The target was the pyridoxamine 5'-phosphate oxidase N-terminal domain-containing protein from Actinomycetota.

Target sequence: MGKLNDDAKELLSQPIHAWVTTVRPDGSLHSTVVWVDVDGDDVIFNTAVGRAKERHLRNDPRVSVSVLDPKDAFHLVSVSGTGELELEGADAVIDGLAKKYLGVDSYPYRQPGEQRITVRVRPDQVIYSPGS

Starting minibinder sequence: MLKIPVYFDAEGVSQGELEKLRAEAVKLVRAARKLGIEVEPNFKSDDPDDKVMFKSAVLSLAKQ

The two are predicted to dock like this:
Amino acid sequence: MGKLNDDAKELLSQPIHAWVTTVRPDGSLHSTVVWVDVDGDDVIFNTAVGRAKERHLRNDPRVSVSVLDPKDAFHLVSVSGTGELELEGADAVIDGLAKKYLGVDSYPYRQPGEQRITVRVRPDQVIYSPGS
Amino acid sequence: MLKIPVYFDAEGVSQGELEKLRAEAVKLVRAARKLGIEVEPNFKSDDPDDKVMFKSAVLSLAKQ
């Protein structure tokens, strides 16, 4: 089943940090911590053009996103799917994520000359555990 | 202020193992604060976003 239910969306909407896993060109896995949000039926996160996650997704769009409730280790959502790269609106997305996670109106850690890019994860498989 | 870096390299490590390492970083931050020491966790990456987001994760959890 490849859709987020309402409970999974609720968990993903909280400012809980996510692990994202992408696939390197040699087939090995690359895992990093990201800020995430829900947009409709999709999970979104944000990076910049040229970064490792962006390069991996251009080569192999498979991606996994996992969020674990820090208050209940059995309350979790794990999403596997394909990541689509979206340039349009990406500055607003990282600013919205900075508001969600840091409480600030814009992402204050931009690097000179970077171009933000959003990854839209379209779920193929969703594992949701409602916890204890 | 003493900075104690905690480095996470994601090659070949499961998400569950990475979560355990984050939990240990949270314990370290909490323990150091009881001693009046501020620890800054660092995710090993050439991507500055990774450092920011890992640090925000550890510090957010350490408040709870």

All structures and binding outcomes here were computed predictions, not measurements.

## Variant 1: V13Y and M53G

In the binder, loop residue V13 had no regular partner, while M53 on helix 2 lay against target V33, V34 and W35. Predicted affinity after V13Y and M53G fell sharply, and the starting design remained the incumbent, the best design so far. No reliable bound arrangement emerged. Glycine probably removed hydrophobic packing and loosened the helix, although the tyrosine may have contributed.

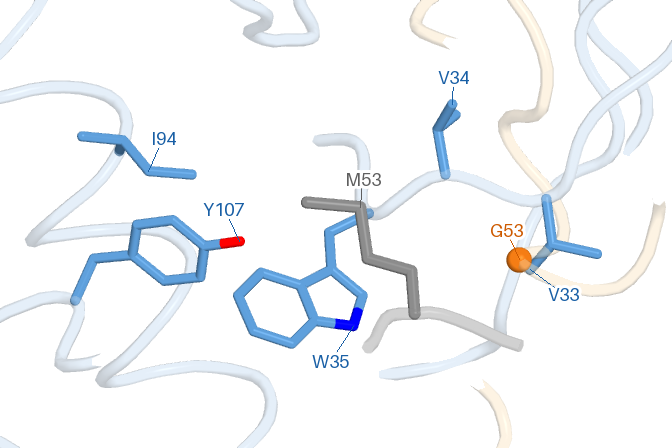
M53G overlaid on the earlier pose near target V33, V34 and W35, with the old side chain gray, the new residue orange and target residues blue. Here and below, any dashes link polar atoms that lie close in one sampled model; the discussion ignores those that don't recur across predictions.

## Variant 2: D47E

Binder loop residue D47 rested against target R51 and formed salt bridges with target R51 and K53. Compared with the incumbent, D47E was predicted to reduce affinity, and it was dropped. The variant could not be placed with confidence. Glutamate keeps the charge but adds a methylene, so the reach of the carboxylate probably mattered.

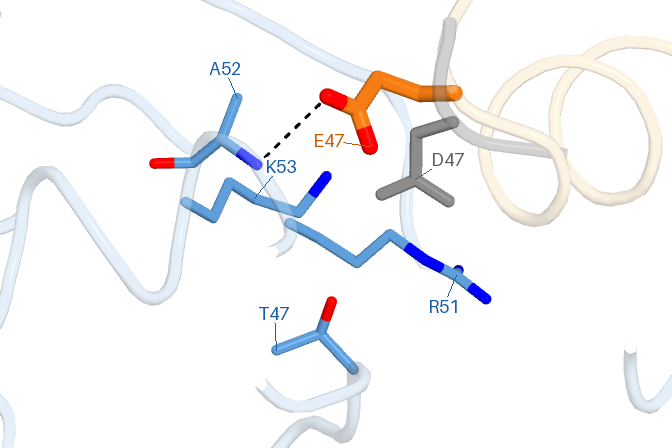
D47E beside target R51, A52 and K53.

## Variant 3: M53Q and L61R

On binder helix 2, M53 covered target V33, V34 and W35, and L61 touched target P70. The polar substitutions M53Q and L61R greatly weakened predicted binding and were discarded. The new contacts were uncertain. Both changes put water-loving groups against nonpolar surfaces, and either could have caused the loss.

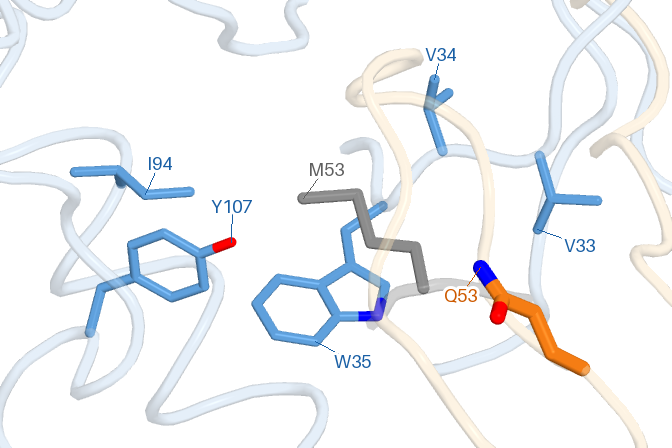
M53Q overlaid on the earlier pose near target V33, V34 and W35.

## Variant 4: E11R and D49R

Binder E11 formed a salt bridge with target R24, while binder D49 paired with target R51 and R116 and hydrogen-bonded to target Y107. The modelled interface after E11R and D49R was much less stable, so the incumbent stayed. No convincing complex formed. Each charge reversal probably turned attraction to target arginines into repulsion.

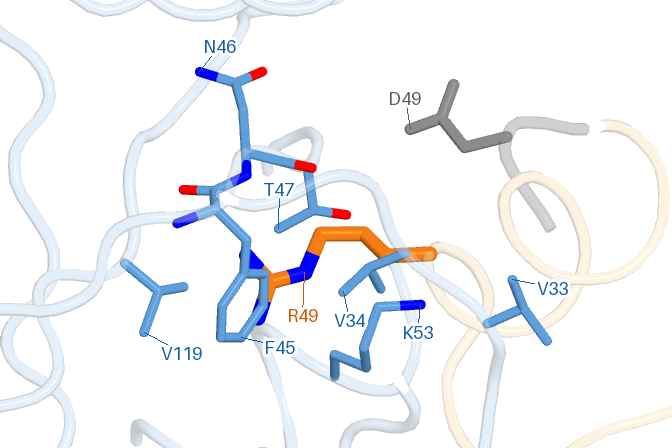
D49R overlaid on the earlier pose near target N46, T47 and K53.

## Variant 5: L18I and D50E

L18 on binder helix 1 leaned on target W19, and D50 on helix 2 touched target T32 and paired with target K53. Together, L18I and D50E made little difference to predicted binding and were not kept. I18 still met the tryptophan, and E50 retained the salt bridge but left the threonine. Binder D47 lost its bridge to target K53, and binder M53 its contact with target V33. Preserving hydrophobicity and charge apparently sufficed.

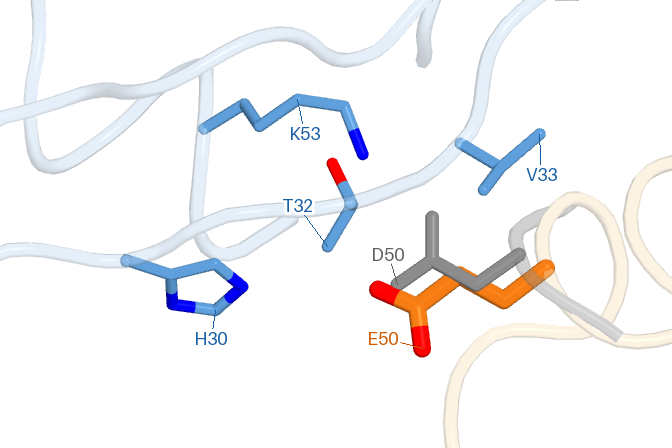
D50E beside target T32, V33 and K53.

## Variant 6: R22Q and A25G

On binder helix 1, R22 only grazed target H17 and W19, and A25 had no lasting contact. Predicted affinity after R22Q and A25G improved, making this variant the incumbent. Q22 settled against target W19, G25 remained uninvolved, and binder Q64 gained contact with target P70. A shorter, neutral side chain may have fitted better beside the indole ring, but neither substitution was tested alone.

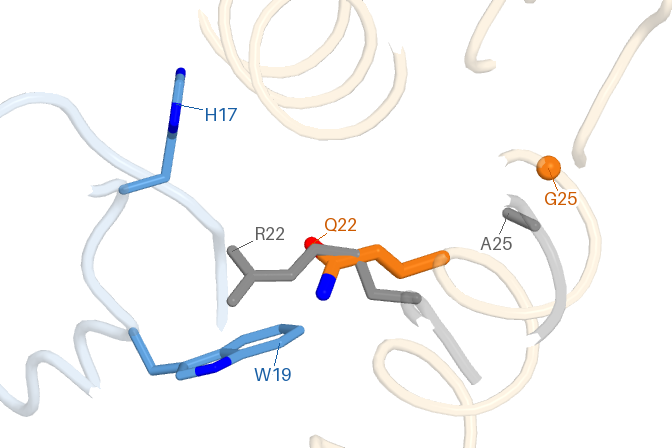
R22Q and A25G with target H17 and W19.

## Variant 7: L18Q and Q22S

Binder L18 now touched target W19, S31 and T32, and binder Q22 shared the tryptophan. Relative to the incumbent, L18Q with Q22S was predicted to reduce affinity greatly, and the pair was rejected. Neither new residue held a consistent target contact. Making one side chain polar and shortening the other probably dismantled the packing around the ring.

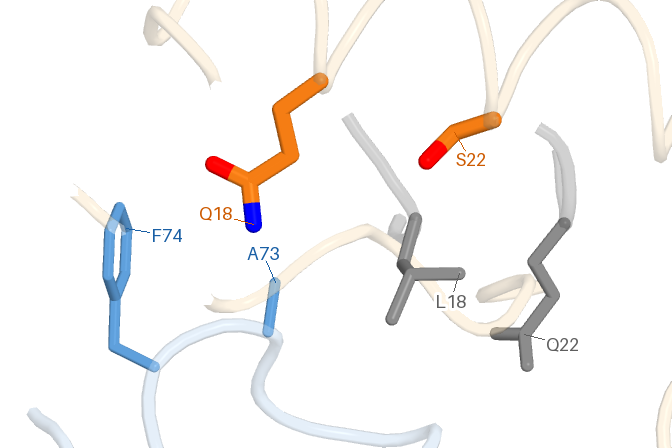
L18Q and Q22S near target A73 and F74, with the old binder overlaid on the new pose.

## Variant 8: L18F

The binder's L18 sat against target W19, S31 and T32. The aromatic substitution L18F weakened predicted binding and was set aside. F18 touched target W19 and V33, but binder E19 lost its packing with that tryptophan and binder Q64 left target P70. The larger, rigid ring may have disturbed the fit elsewhere, outweighing its own new contact.

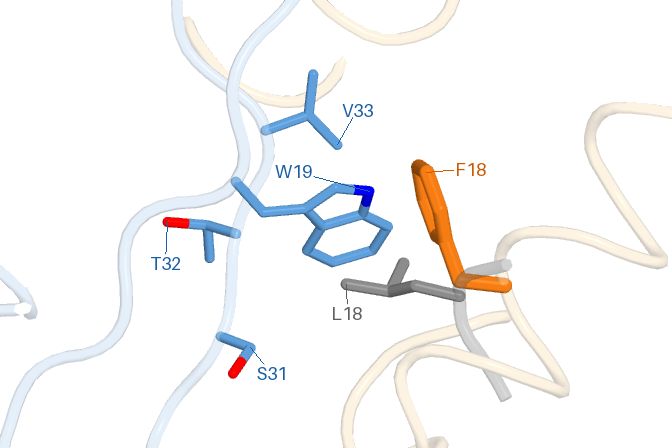
L18F among target W19, S31, T32 and V33.

## Variant 9: D49F and S60N

Binder D49 engaged target R51, R116 and Y107, whereas binder S60 merely brushed target H17. After D49F and S60N, the computed interface was far less stable, and neither was retained. The binder had no dependable position on the target. Phenylalanine cannot replace a carboxylate's salt bridges or hydrogen bond, making D49F the likelier cause, though its effect was not isolated.

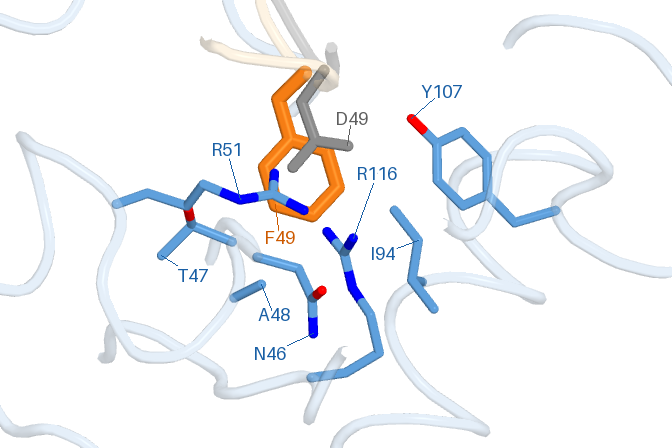
D49F overlaid on the earlier pose near target R51, Y107 and R116.

## Variant 10: D47E

Binder D47 still bridged target R51 and K53 in the updated incumbent. In this background, D47E hurt predicted binding again and was dropped. E47 touched target R51 and hydrogen-bonded to the backbone of target A52, but made neither salt bridge. The binder shifted: its Q15, L18 and E19 lost their packing with target W19, its A32 moved onto that ring, and its L35 met target L68 and L76. The longer acid apparently did not suit the original geometry.

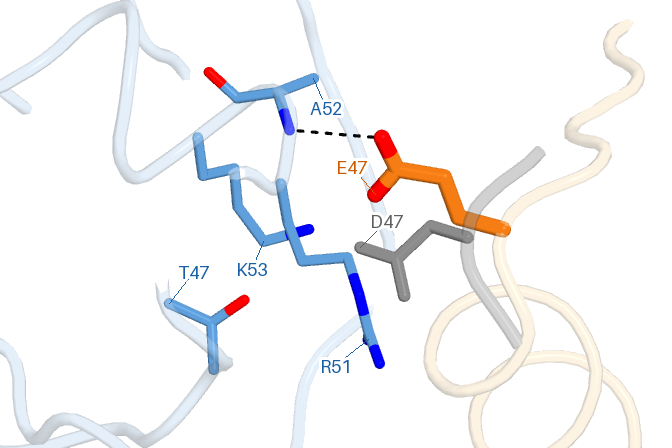
D47E with target T47, R51, A52 and K53.

## Variant 11: E19Q and S45F

Binder E19 lay against target W19, and binder loop residue S45 had no persistent partner. Predicted affinity after E19Q and S45F rose substantially, and both entered the incumbent. Q19 stayed on the tryptophan, while F45 found no regular target contact. Binder F54 took over from binder M53 against target V33. Removing a charge beside the ring may have lowered the cost of shedding water, or F45 may have acted indirectly; the contacts did not distinguish these explanations.

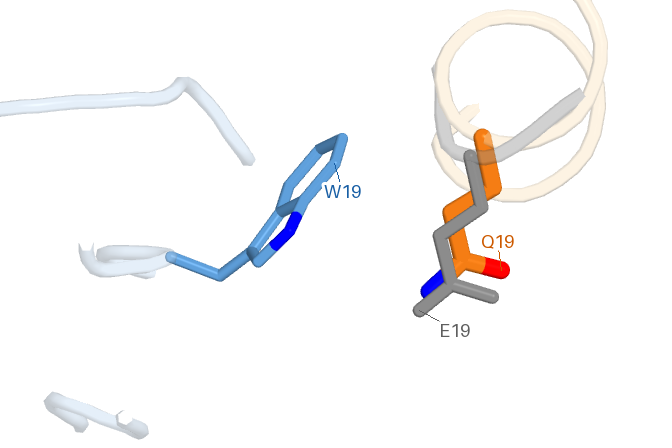
E19Q beside target W19.

## Variant 12: L35Q

L35 on binder helix 1 made no sustained contact with the target. Compared with the incumbent, L35Q was predicted to roughly preserve affinity, and it was not adopted. Q35 was equally unengaged, which probably explained why a polar residue was tolerated.

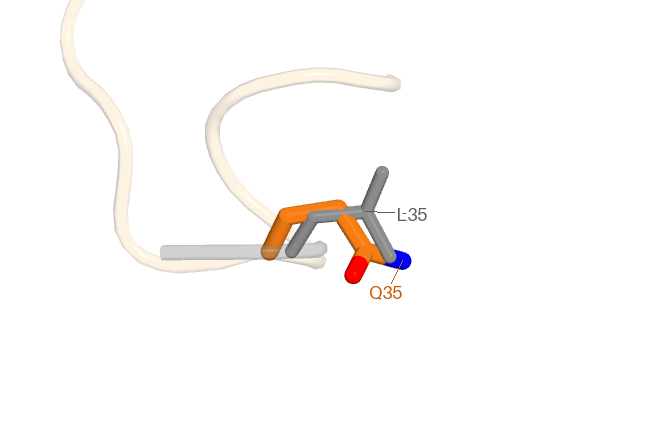
L35Q, with no target residue close enough to be drawn.

## Variant 13: Q19D and M53L

Binder Q19 touched target W19, and binder M53 rested on target V34 and W35. The paired substitutions Q19D and M53L severely weakened predicted binding, leaving the incumbent in place. No trustworthy contacts could be assigned. Aspartate may have put an unwelcome charge beside target W19, and branched leucine may have fitted poorly where flexible methionine had lain.

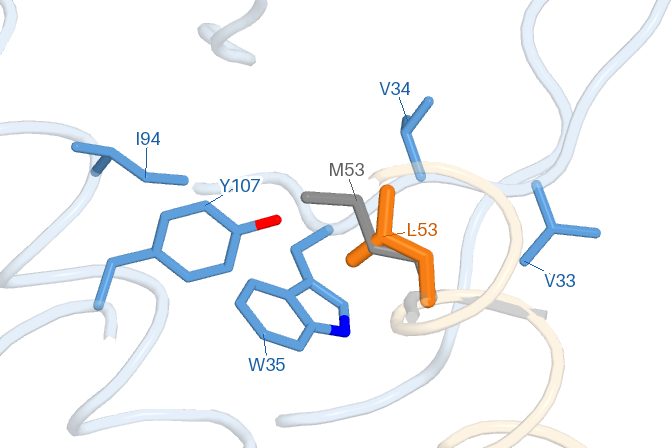
M53L overlaid on the earlier pose near target V33, V34 and W35.

## Variant 14: D50Q

Binder D50 contacted target T32 and formed a salt bridge with target K53. The modelled interface after D50Q was less stable, so aspartate stayed. Q50 kept the threonine contact and hydrogen-bonded to the backbone of target V33, but the salt bridge was gone. Since glutamate had been tolerated alongside L18I, charge seemed more important here than length.

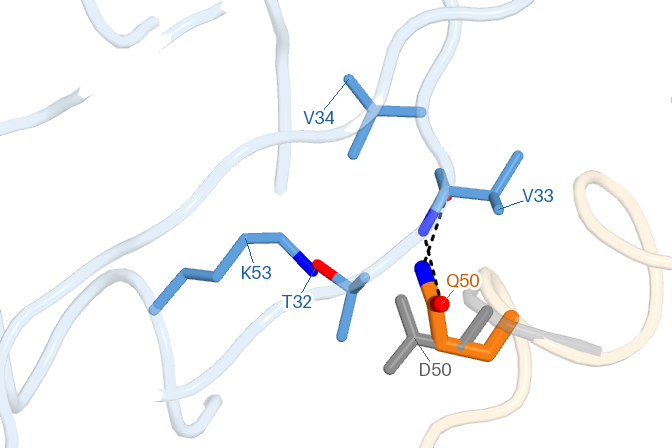
D50Q beside target T32, V33 and K53.

## Variant 15: V13K

V13 occupied a binder loop without any stable target contact. Its replacement by lysine helped predicted binding, and V13K joined the incumbent. K13 had no regular partner either, so the contacts did not explain the gain. Better solvation of the loop or longer-range electrostatics were possibilities.

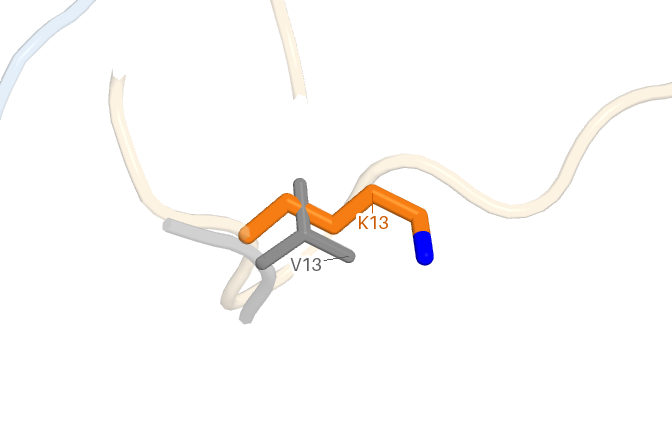
V13K, with no target residue near enough to appear.

## Variant 16: D47G and S60P

Binder D47 paired with target R51 and K53, while S60 on binder helix 2 skimmed target H17. Predicted affinity after D47G and S60P dropped steeply, and both were discarded. The bound position was unresolved. Glycine removed the carboxylate, and proline, lacking a backbone amide hydrogen, probably disrupted the helix; either could have been responsible.

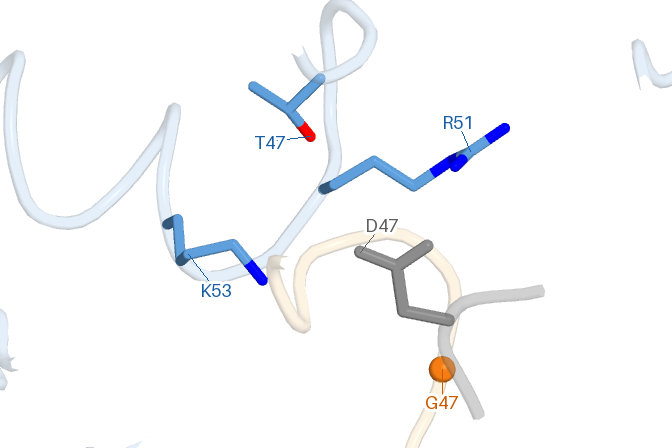
D47G overlaid on the earlier pose near target T47, R51 and K53.

## Variant 17: Q15R

Q15 on binder helix 1 touched target W19 and S31 and hydrogen-bonded to that serine. Against the incumbent, Q15R was predicted to leave affinity about the same, and it was not carried forward. R15 kept both packing contacts and hydrogen-bonded to target S66 instead. One long side chain with a polar tip apparently stood in for another.

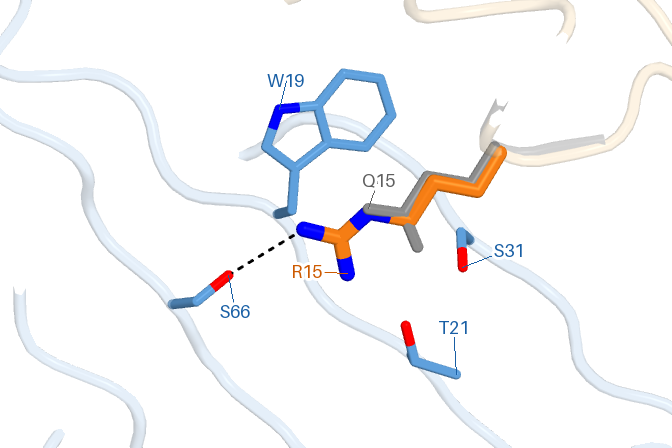
Q15R among target W19, T21, S31 and S66.

## Variant 18: L18N and M53F

Binder L18 rested on target W19, and binder M53 on target V34 and W35. The combination of L18N and M53F weakened predicted binding and was rejected. N18 scarcely reached its tryptophan, while F53 covered target V33, V34 and W35. Binder D49 also came near the like-charged target E114. Lost packing at position 18 or this repulsion may have been costly, and the effect of phenylalanine alone remained unknown.

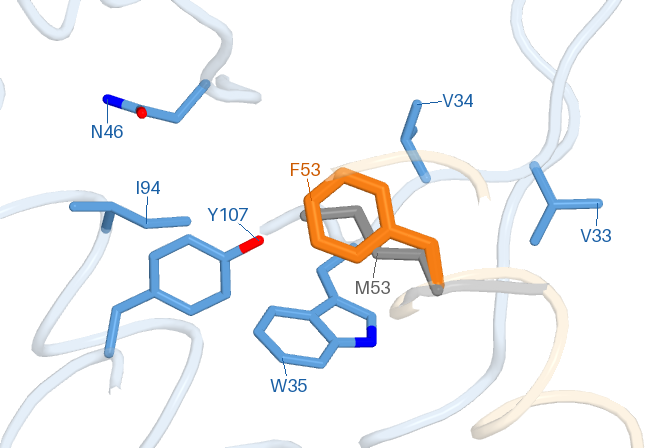
M53F near target V33, V34, W35 and Y107.

## What the predictions favored

The best design was variant 15, carrying V13K, E19Q, R22Q, A25G and S45F. Its interface was modelled with confidence, and its predicted binding was far better than that of the start.

Final sequence: MLKIPVYFDAEGKSQGELQKLQAEGVKLVRAARKLGIEVEPNFKFDDPDDKVMFKSAVLSLAKQ

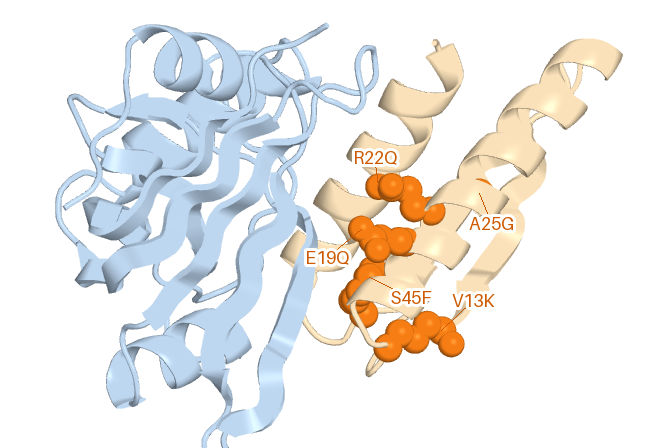
The whole final complex, with the target pale blue, the binder pale orange and side chains that differ from the start as orange spheres.

The predictions favored an acidic cluster at binder positions 47, 49 and 50, facing target R51, K53 and R116. Position 47 preferred aspartate even to glutamate, while position 50 appeared to accept either acid but fared worse with a neutral amide. Aspartate was the safest choice at 49, although its replacements were tested only in pairs.

Around target W19, they favored an aliphatic residue, leucine or isoleucine, at binder position 18, and glutamine or arginine at 15. Glutamines at binder positions 19 and 22 also met this ring, but each arrived with a second substitution that could share the credit. Lysine at 13 helped without an evident contact.

Along binder helix 2, the best design kept V52, M53 and F54 over the target's hydrophobic V33 to W35 stretch, S56 and A57 hydrogen-bonded to target H17, and L61 against target P70. Methionine remained the best-supported choice at 53, though it was never changed alone. The predictions argued against neutralizing or reversing the acidic cluster and against phenylalanine at 18. Less directly, through paired substitutions, they also disfavored polar residues at 18, 53 or 61, glycine at 53, short side chains at 19 or 22, and proline within helix 2.